A lysine sits on a helix of our target, next to a cluster of phenylalanines, offering both a long hydrocarbon stem and a positive charge. The target is an NmrA-like domain-containing protein from Penicillium, and our binder is an antibody Fv. Every structure here is computed, and the effect of each substitution is inferred from those predictions rather than measured.

Here is the target: MGLADFMKGGEHEAAASEIMNMDISTELSAPLVAKHLVYQAAGGYDKVCEARGKPESIEKAQEMMSLFWTAFLAKFIENGVKIDNEAEVKSEAERLSKQVLIDSGEYQS

And here is the starting binder: VH: EVQLQQSGPELVKPGASVKMSCKASGYTFTRPNMHWVKQKPGQGLEWIGYIDPESGDTKYNEKFKGKATLTSDKSSSTAYMELSSLTSEDSAVYYCARPFFREYWGQGTLVTVSA VL: DIVMTQSPATLSVTPGDRVSLSCRASQSTYGFTHWYRQKSHESPRLLIKYWWKLTSGIPSRFSGSGSGSDFTLSINSVEPEDVGVYYCQNDEHMILTFGSGTKLEIK

The two are predicted to dock like this:
């Protein structure tokens, strides 16, 4: 079972769905954006793990997740998405990425 | 439902200019950027540039600088592209597209440049 | 600038065949490569976002795979409605770069 499957039906998938149905001119809260980004990053993470196996440590897994959600955040910014606190998005995405890796049973804290 | 409705086909003479439109409906016409894409008959897709409907800022593929001019009008939710100094190389279908969030494409505007 | 190289240029197949279309980016790109299909006289239609994510409403016989700079679109059982031209496309830095296309046709 992949990380994205673990997150289905949860608050991250809900945030991703909510954002995709919003008018893009809406200023988004940092917690909402962070949940969306981590959910999308989990999809990419799972695909890399299918090809190359699970990272050897939670630190390496967090690094891989951050490659994805950072790229997706940059995409949001480049497209003019308005976010109330960009720095908070980054800190929340980092926290949530670690939390889902632990909560899914992929790693121990 | 989001729709991008483009203006009808154009038959124009070499050396003239043409201005086509892309009317957006079903969302607030601001960001994200509106892109324009060229496709000559039987050929692939070529990016022209984009416009930010909120700010009016543009970015062009270097190949189309001086050929294409992108503008927009927020009050009518319409993006425009003007092609200048037309030659037979400009005969193509031109698409507007909004590729971010949910992706939408217009139906295309056929431009035929004929002496 | 990123260049997208597609192969083959044309695939002629029989319905039911499994096919794979190849796309290579001139440099590594992580979440910015997508797949489109364009049917005759229609606008391009997004099939796969971010090289792996199947778009809502696209049949599950379509799938995307790849890593870094090499990407594959697979159709596990081609149907007649799948004819058209397939483009990979990169949108890094808001620049849309299309591959030259792979034409899929029925024998």
């Amino acid at each position: 079972m992949g990380l994205a499957d673990f997150m289905k039906g949860g608050e991250h998938e809900a945030a991703a769905s909510e954002i995709m149905n919003m008018d893009i001119s809406t200023e988004l809260s940092a917690p909402l954006v962070a949940k969306h980004l981590v959910y999308q990053a989990a999809g990419g993470y799972d695909k890399v793990c299918e090809a190359r196996g699970k990272p050897e440590s939670i630190e390496k897994a967090q690094e891989m997740m951050s490659l994805f959600w950072t790229a997706f955040l940059a995409k949001f910014i480049e497209n003019g998405v308005k976010i109330d606190n960009e720095a908070e998005v980054k800190s929340e995405a980092e926290r949530l990425s670690k939390q889902v890796l632990i909560d899914s049973g992929e790693y121990q804290s | 439902e989001v729709q991008l409705q483009q203006s009808g086909p154009e038959l124009v003479k070499p050396g003239a200019s043409v201005k086509m439109s892309c009317k957006a409906s079903g969302y607030t016409f601001t960001r994200p950027n509106m892109h324009w894409v060229k496709q000559k008959p039987g050929q692939g897709l070529e990016w022209i540039g984009y416009i930010d409907p909120e700010s009016g800022d543009t970015k062009y593929n270097e190949k189309f600088k001086g050929k294409a001019t992108l503008t927009s009008d927020k009050s009518s939710s319409t993006a425009y592209m003007e092609l200048s100094s037309l030659t037979s190389e400009d005969s193509a279908v031109y698409y507007c597209a909004r590729p971010f969030f949910r992706e939408y494409w217009g139906q295309g505007t056929l431009v035929t440049v004929s002496a | 600038d990123i260049v997208m190289t597609q192969s083959p240029a044309t695939l002629s197949v029989t319905p039911g065949d499994r096919v794979s279309l190849s796309c290579r980016a001139s440099q590594s790109t992580y979440g910015f490569t997508h797949w489109y299909r364009q049917k005759s006289h229609e606008s391009p239609r997004l099939l796969i976002k971010y090289w792996w994510k199947l778009t809502s409403g696209i049949p599950s016989r379509f799938s995307g795979s790849g890593s870094g700079s090499d990407f594959t679109l697979s159709i596990n059982s081609v149907e007649p409605e799948d004819v058209g031209v397939y483009y990979c496309q990169n949108d890094e830095h808001m620049i849309l770069t299309f591959g030259s296309g792979t034409k899929l046709e029925i024998k």

Binder residues carry VH or VL, and numbering runs sequentially along each chain, without an antibody scheme. Our lysine is target Lys75, which forms a salt bridge with VL Asp91. On one side, VH Phe100 and Phe101 of CDR-H3 cover a hydrophobic patch around target Ile24, Phe76 and Val81. On the other, VL aromatics meet target Phe68, Ala71, Phe72 and Lys47. This design is our initial running best.

With VL tyrosine 30 to tryptophan, glycine 31 to asparagine and methionine 94 to leucine, the binder is predicted to bind far less tightly. The original residues lie against target Phe68, graze Phe72, and rest on Glu78 and Asn79, respectively. The mutant cannot be placed reliably, so its contacts offer no explanation, and we keep the start.

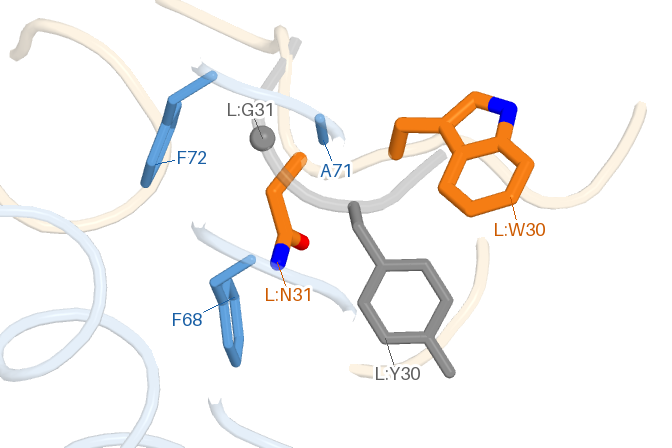
VL tyrosine 30 to tryptophan and glycine 31 to asparagine are overlaid on the earlier pose, with old side chains gray, new ones orange, and target Phe68, Ala71 and Phe72 blue. Throughout, dashed lines are the polar contacts of just the one model drawn; the description keeps to bonds found in a majority of the models.

If we introduce VH threonine 30 to serine, arginine 31 to glutamine and phenylalanine 101 to serine, predicted binding weakens sharply. VH Thr30 has no lasting contact, VH Arg31 hydrogen-bonds to the backbone of target Gly80, and VH Phe101 reaches across the hydrophobic patch to target Ile19 and Met20. No dependable pose emerges. Losing that hydrophobic cover is a plausible cause, though it isn't isolated.

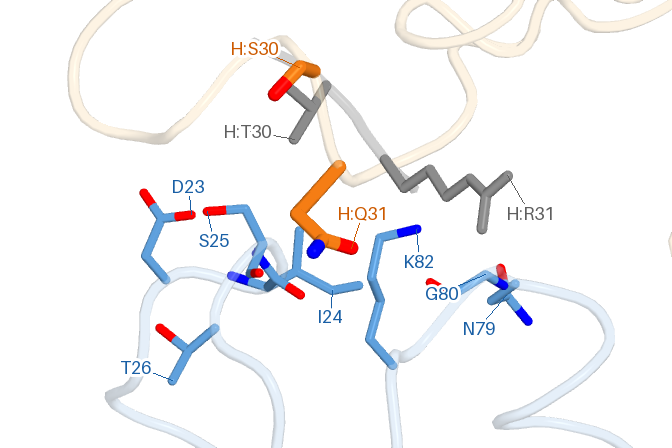
VH arginine 31 to glutamine and threonine 30 to serine are overlaid on the earlier pose near target Asp23, Gly80 and Lys82.

Under VH phenylalanine 100 to glycine, with VL tryptophan 51 to serine and methionine 94 to tyrosine, the modelled interface becomes much weaker. Glycine removes the ring that touches target Ile24, Lys75, Phe76, Asn79 and Val81, serine removes the ring against Lys47, and tyrosine adds bulk near Glu78. The pose is uncertain, and any of these could contribute.

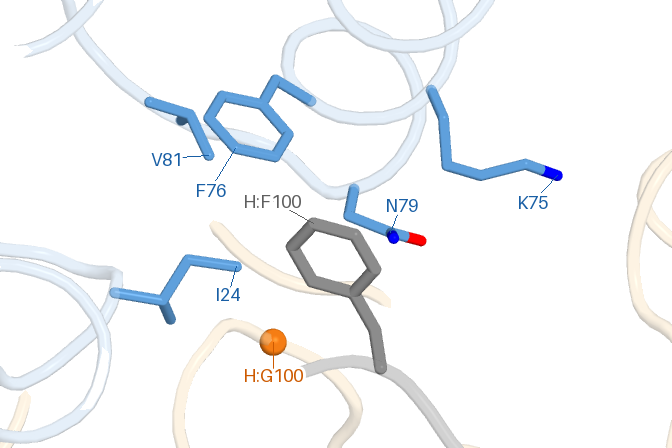
VH phenylalanine 100 to glycine is shown with target Ile24, Phe76 and Val81.

If we apply VL tyrosine 50 to leucine, aspartate 91 to tyrosine and histidine 93 to tyrosine, computed binding drops steeply. Originally, VL Tyr50 leans on target Phe72 and VL His93 brushes Glu78. We have no trustworthy new contacts, but a neutral tyrosine cannot replace the aspartate's salt bridge to target Lys75, which may be part of the cost.

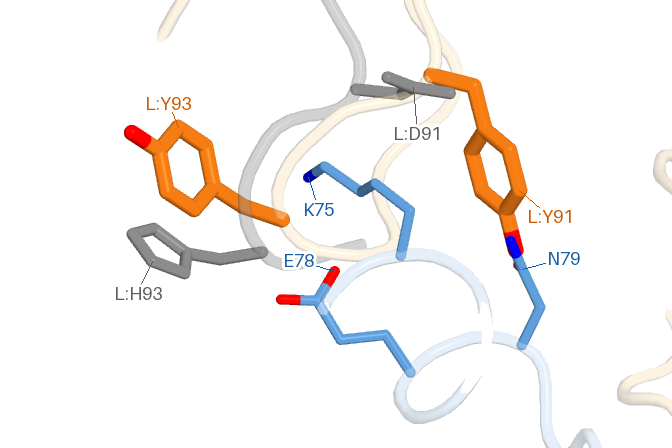
VL aspartate 91 to tyrosine and histidine 93 to tyrosine appear beside target Lys75, Glu78 and Asn79.

VH phenylalanine 100 to serine, on its own, is predicted to render the binder far less potent than the running best. Exchanging this one ring for a small polar group leaves the complex without a convincing pose. I infer that the ring's burial against the hydrophobic patch anchors the interface.

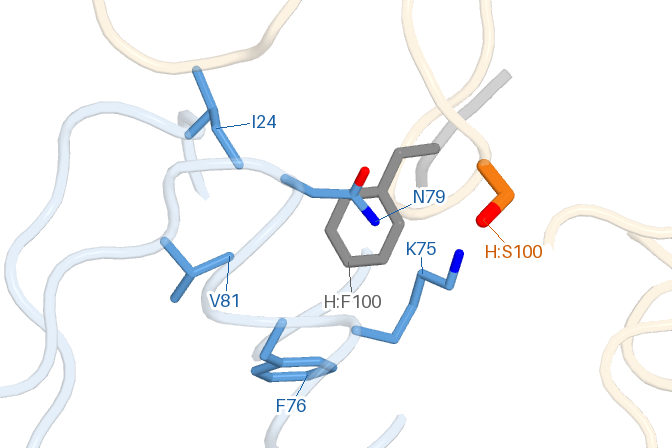
VH phenylalanine 100 to serine is shown with target Ile24, Phe76 and Val81.

With VH asparagine 33 to phenylalanine, VH phenylalanine 101 to leucine and VL glycine 31 to valine, the binder is predicted to bind far more tightly. Where glycine only grazes target Phe72, VL Val31 nestles against Phe68, Ala71 and Phe72. VH Leu101 keeps target Ile19, Met20 and Phe76, while VH Phe33 just skims Glu78 and Asn79. The valine's added hydrophobic packing is an attractive explanation, but we can't apportion the credit. All three substitutions go forward in the new running best.

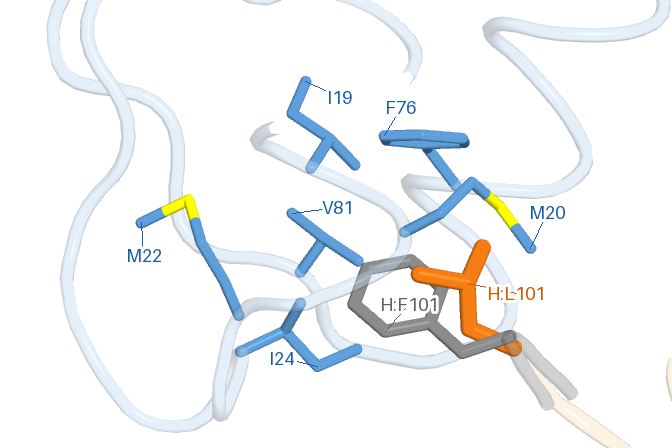
VH phenylalanine 101 to leucine appears among target Ile19, Met20, Ile24 and Phe76.

If we introduce VH phenylalanine 100 to serine, with VL tyrosine 50 to valine and tryptophan 51 to phenylalanine, expected binding weakens greatly. VH Ser100 retains only target Asn79, and VL Val50 loses Phe72 and Lys75, although VL Phe51 reaches Lys47 and Phe68. The pose shifts, and VH Leu101 lets go of target Ile19 and Met20, consistent with a lost anchor.

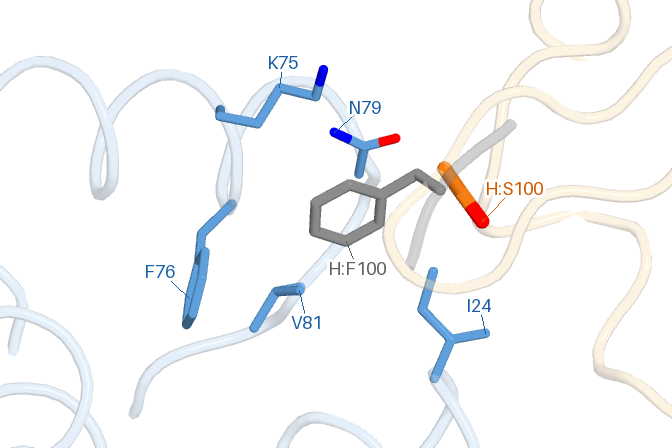
VH phenylalanine 100 to serine is drawn beside target Lys75, Phe76 and Asn79.

Under VL tryptophan 51 to phenylalanine alone, the modelled interface stays about as strong. The smaller ring only brushes target Lys47 and Phe68, while the backbone of VL Gly64 gains a hydrogen bond to Lys47. This suggests the previous loss owes more to the other two substitutions. The running best keeps its tryptophan.

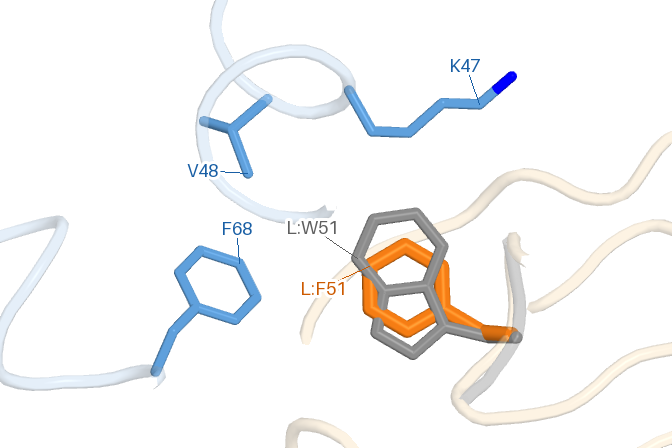
VL tryptophan 51 to phenylalanine is shown with target Lys47, Val48 and Phe68.

If we apply VH proline 32 to isoleucine, with VL valine 31 to methionine and tryptophan 51 to leucine, predicted binding falls a long way. Isoleucine and methionine keep their predecessors' partners, but VL Leu51 loses target Lys47, and VH Arg31 swings from target Gly80 toward Ile24 and Thr26. These contacts don't clearly explain so large a fall.

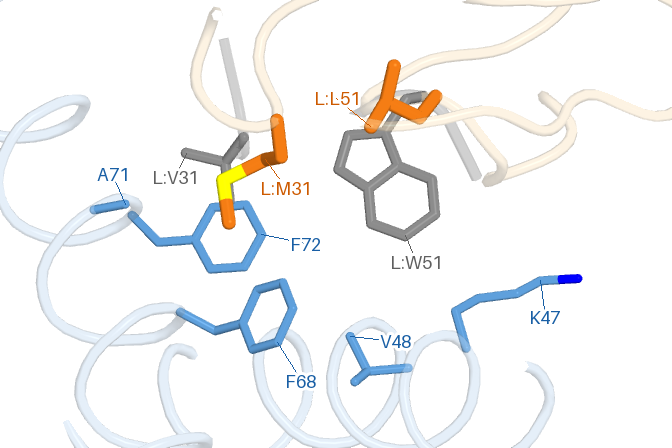
VL valine 31 to methionine and tryptophan 51 to leucine appear with target Lys47, Phe68 and Phe72.

VH proline 32 to tyrosine is expected to make the binder more potent than the running best. Proline simply rests on target Ile24, whereas tyrosine hydrogen-bonds to its backbone. VH Arg31 also leaves target Gly80 for Ile24, and VH Phe100 loses its own contact with Ile24. Loops often leave backbone groups available, so the new bond may account for the gain. This mutant becomes the running best.

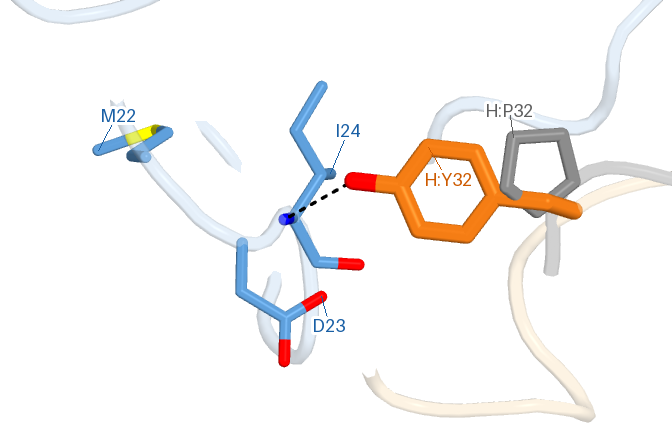
VH proline 32 to tyrosine is shown beside target Met22, Asp23 and Ile24.

With VL phenylalanine 32 to tyrosine, tryptophan 52 to phenylalanine and histidine 93 to aspartate, the binder is predicted to bind less tightly. VL Tyr32 trades target Ala71 for Lys75. VL Phe52 still covers target Gly43, Gly44 and Lys47, but lacks the tryptophan's reach to Phe68 and Phe72. VL Asp93 puts a negative charge near target Glu78, so both lost packing and repulsion may contribute.

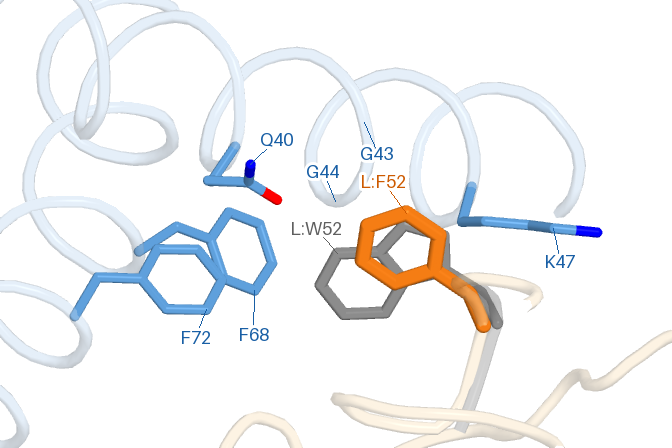
VL tryptophan 52 to phenylalanine appears with target Gly43, Gly44, Lys47, Phe68 and Phe72.

If we introduce VH threonine 28 to arginine, with VL tyrosine 50 to phenylalanine and lysine 53 to arginine, computed binding weakens. VH Arg28 replaces a hydrogen bond to target Asp23 with a salt bridge and adds a hydrogen bond to Ser25. The VL replacements keep target Phe72 and Gln40. The contacts look favorable and don't explain the loss.

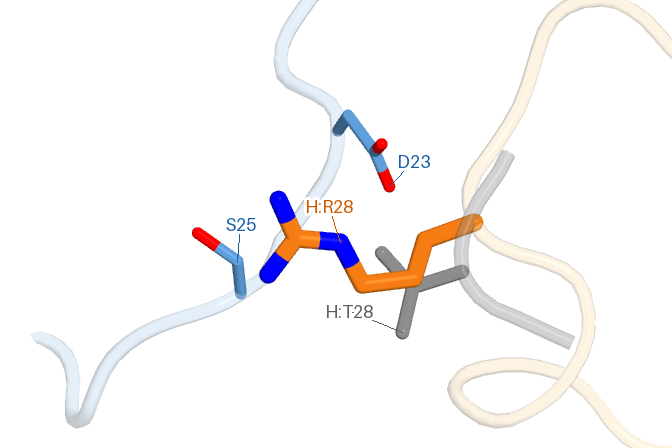
VH threonine 28 to arginine is drawn with target Asp23 and Ser25.

Under VH phenylalanine 100 to histidine, the predicted interface becomes much weaker. Histidine holds target Asn79 but gives up Phe76 and Val81, and VH Phe33 comes away from Asn79. A ring alone seems insufficient, probably because this one is too small and polar for the hydrophobic patch.

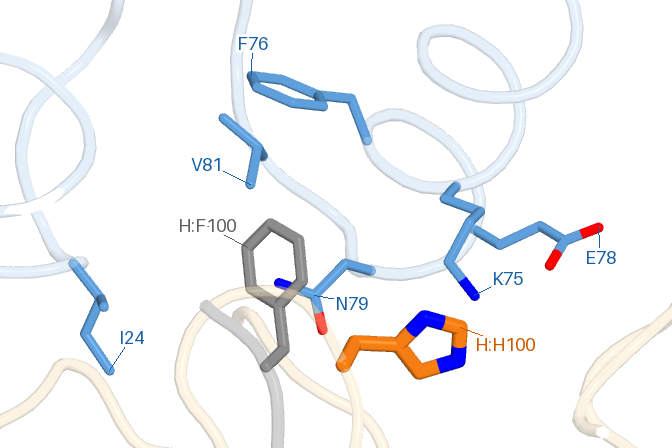
VH phenylalanine 100 to histidine is shown with target Phe76, Asn79 and Val81.

If we apply VL lysine 53 to glutamate, predicted binding stays roughly flat. The lysine's hydrogen bond to target Gln40 disappears, and glutamate finds no regular partner. VL Tyr50 picks up a hydrogen bond to Gln40, perhaps compensating. We keep the lysine.

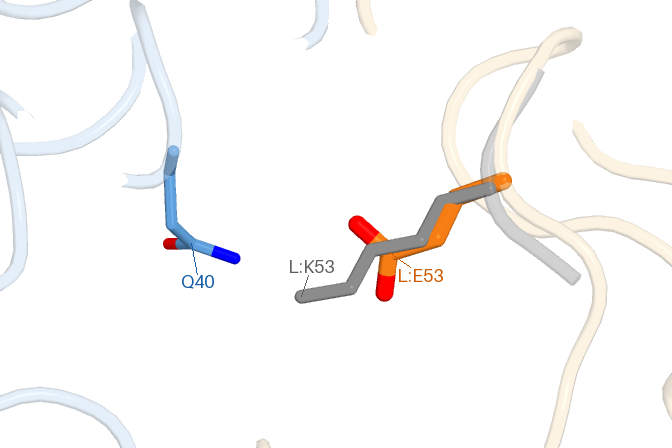
VL lysine 53 to glutamate appears beside target Gln40.

VH arginine 31 to histidine and phenylalanine 100 to histidine, with VL phenylalanine 32 to leucine, are predicted to leave the binder far less potent. In the running best, VH Arg31 lies along target Ile24, Ser25 and Lys82, and VL Phe32 touches Ala71. The mutant has no reliable placement. Histidine at VH 100 is costly by itself, so we learn little about its companions.

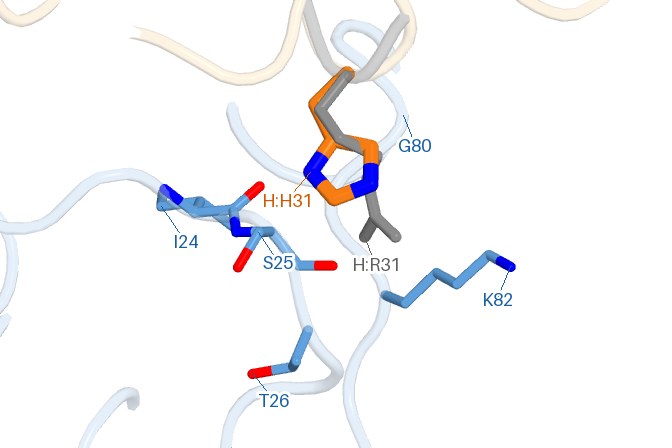
VH arginine 31 to histidine is overlaid on the earlier pose near target Ile24, Ser25 and Lys82.

Our best design overall therefore carries VH proline 32 to tyrosine, asparagine 33 to phenylalanine and phenylalanine 101 to leucine, plus VL glycine 31 to valine. Its interface is confidently modelled, and it is predicted to bind far better than the start.

Here is its sequence: VH: EVQLQQSGPELVKPGASVKMSCKASGYTFTRYFMHWVKQKPGQGLEWIGYIDPESGDTKYNEKFKGKATLTSDKSSSTAYMELSSLTSEDSAVYYCARPFLREYWGQGTLVTVSA VL: DIVMTQSPATLSVTPGDRVSLSCRASQSTYVFTHWYRQKSHESPRLLIKYWWKLTSGIPSRFSGSGSGSDFTLSINSVEPEDVGVYYCQNDEHMILTFGSGTKLEIK

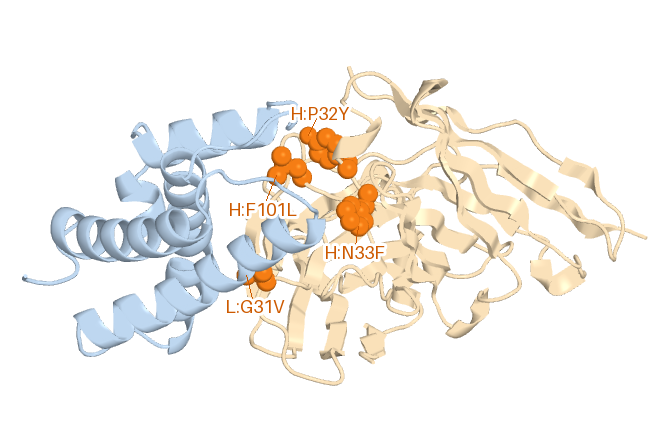
The whole final complex shows the target in pale blue, the binder in pale orange, and side chains that differ from the start as orange spheres.

So what does this target want? The predictions most clearly favor a large nonpolar ring at VH 100, against target Phe76, Asn79 and Val81, and a tyrosine at VH 32 bonding to the Ile24 backbone. As a group, they also favor leucine at VH 101 on target Ile19 and Met20, phenylalanine at VH 33 by Asn79, and a compact valine at VL 31 on Phe68 and Phe72.

With less certainty, since these change only in combinations, they favor keeping VL Asp91 opposite our lysine, along with the broad rings of VL Tyr50 and Trp52. VL 51 tolerates phenylalanine, and VL 53 tolerates a charge reversal. What they disfavor is a small or polar residue at VH 100, and possibly an acidic side chain beside target Glu78.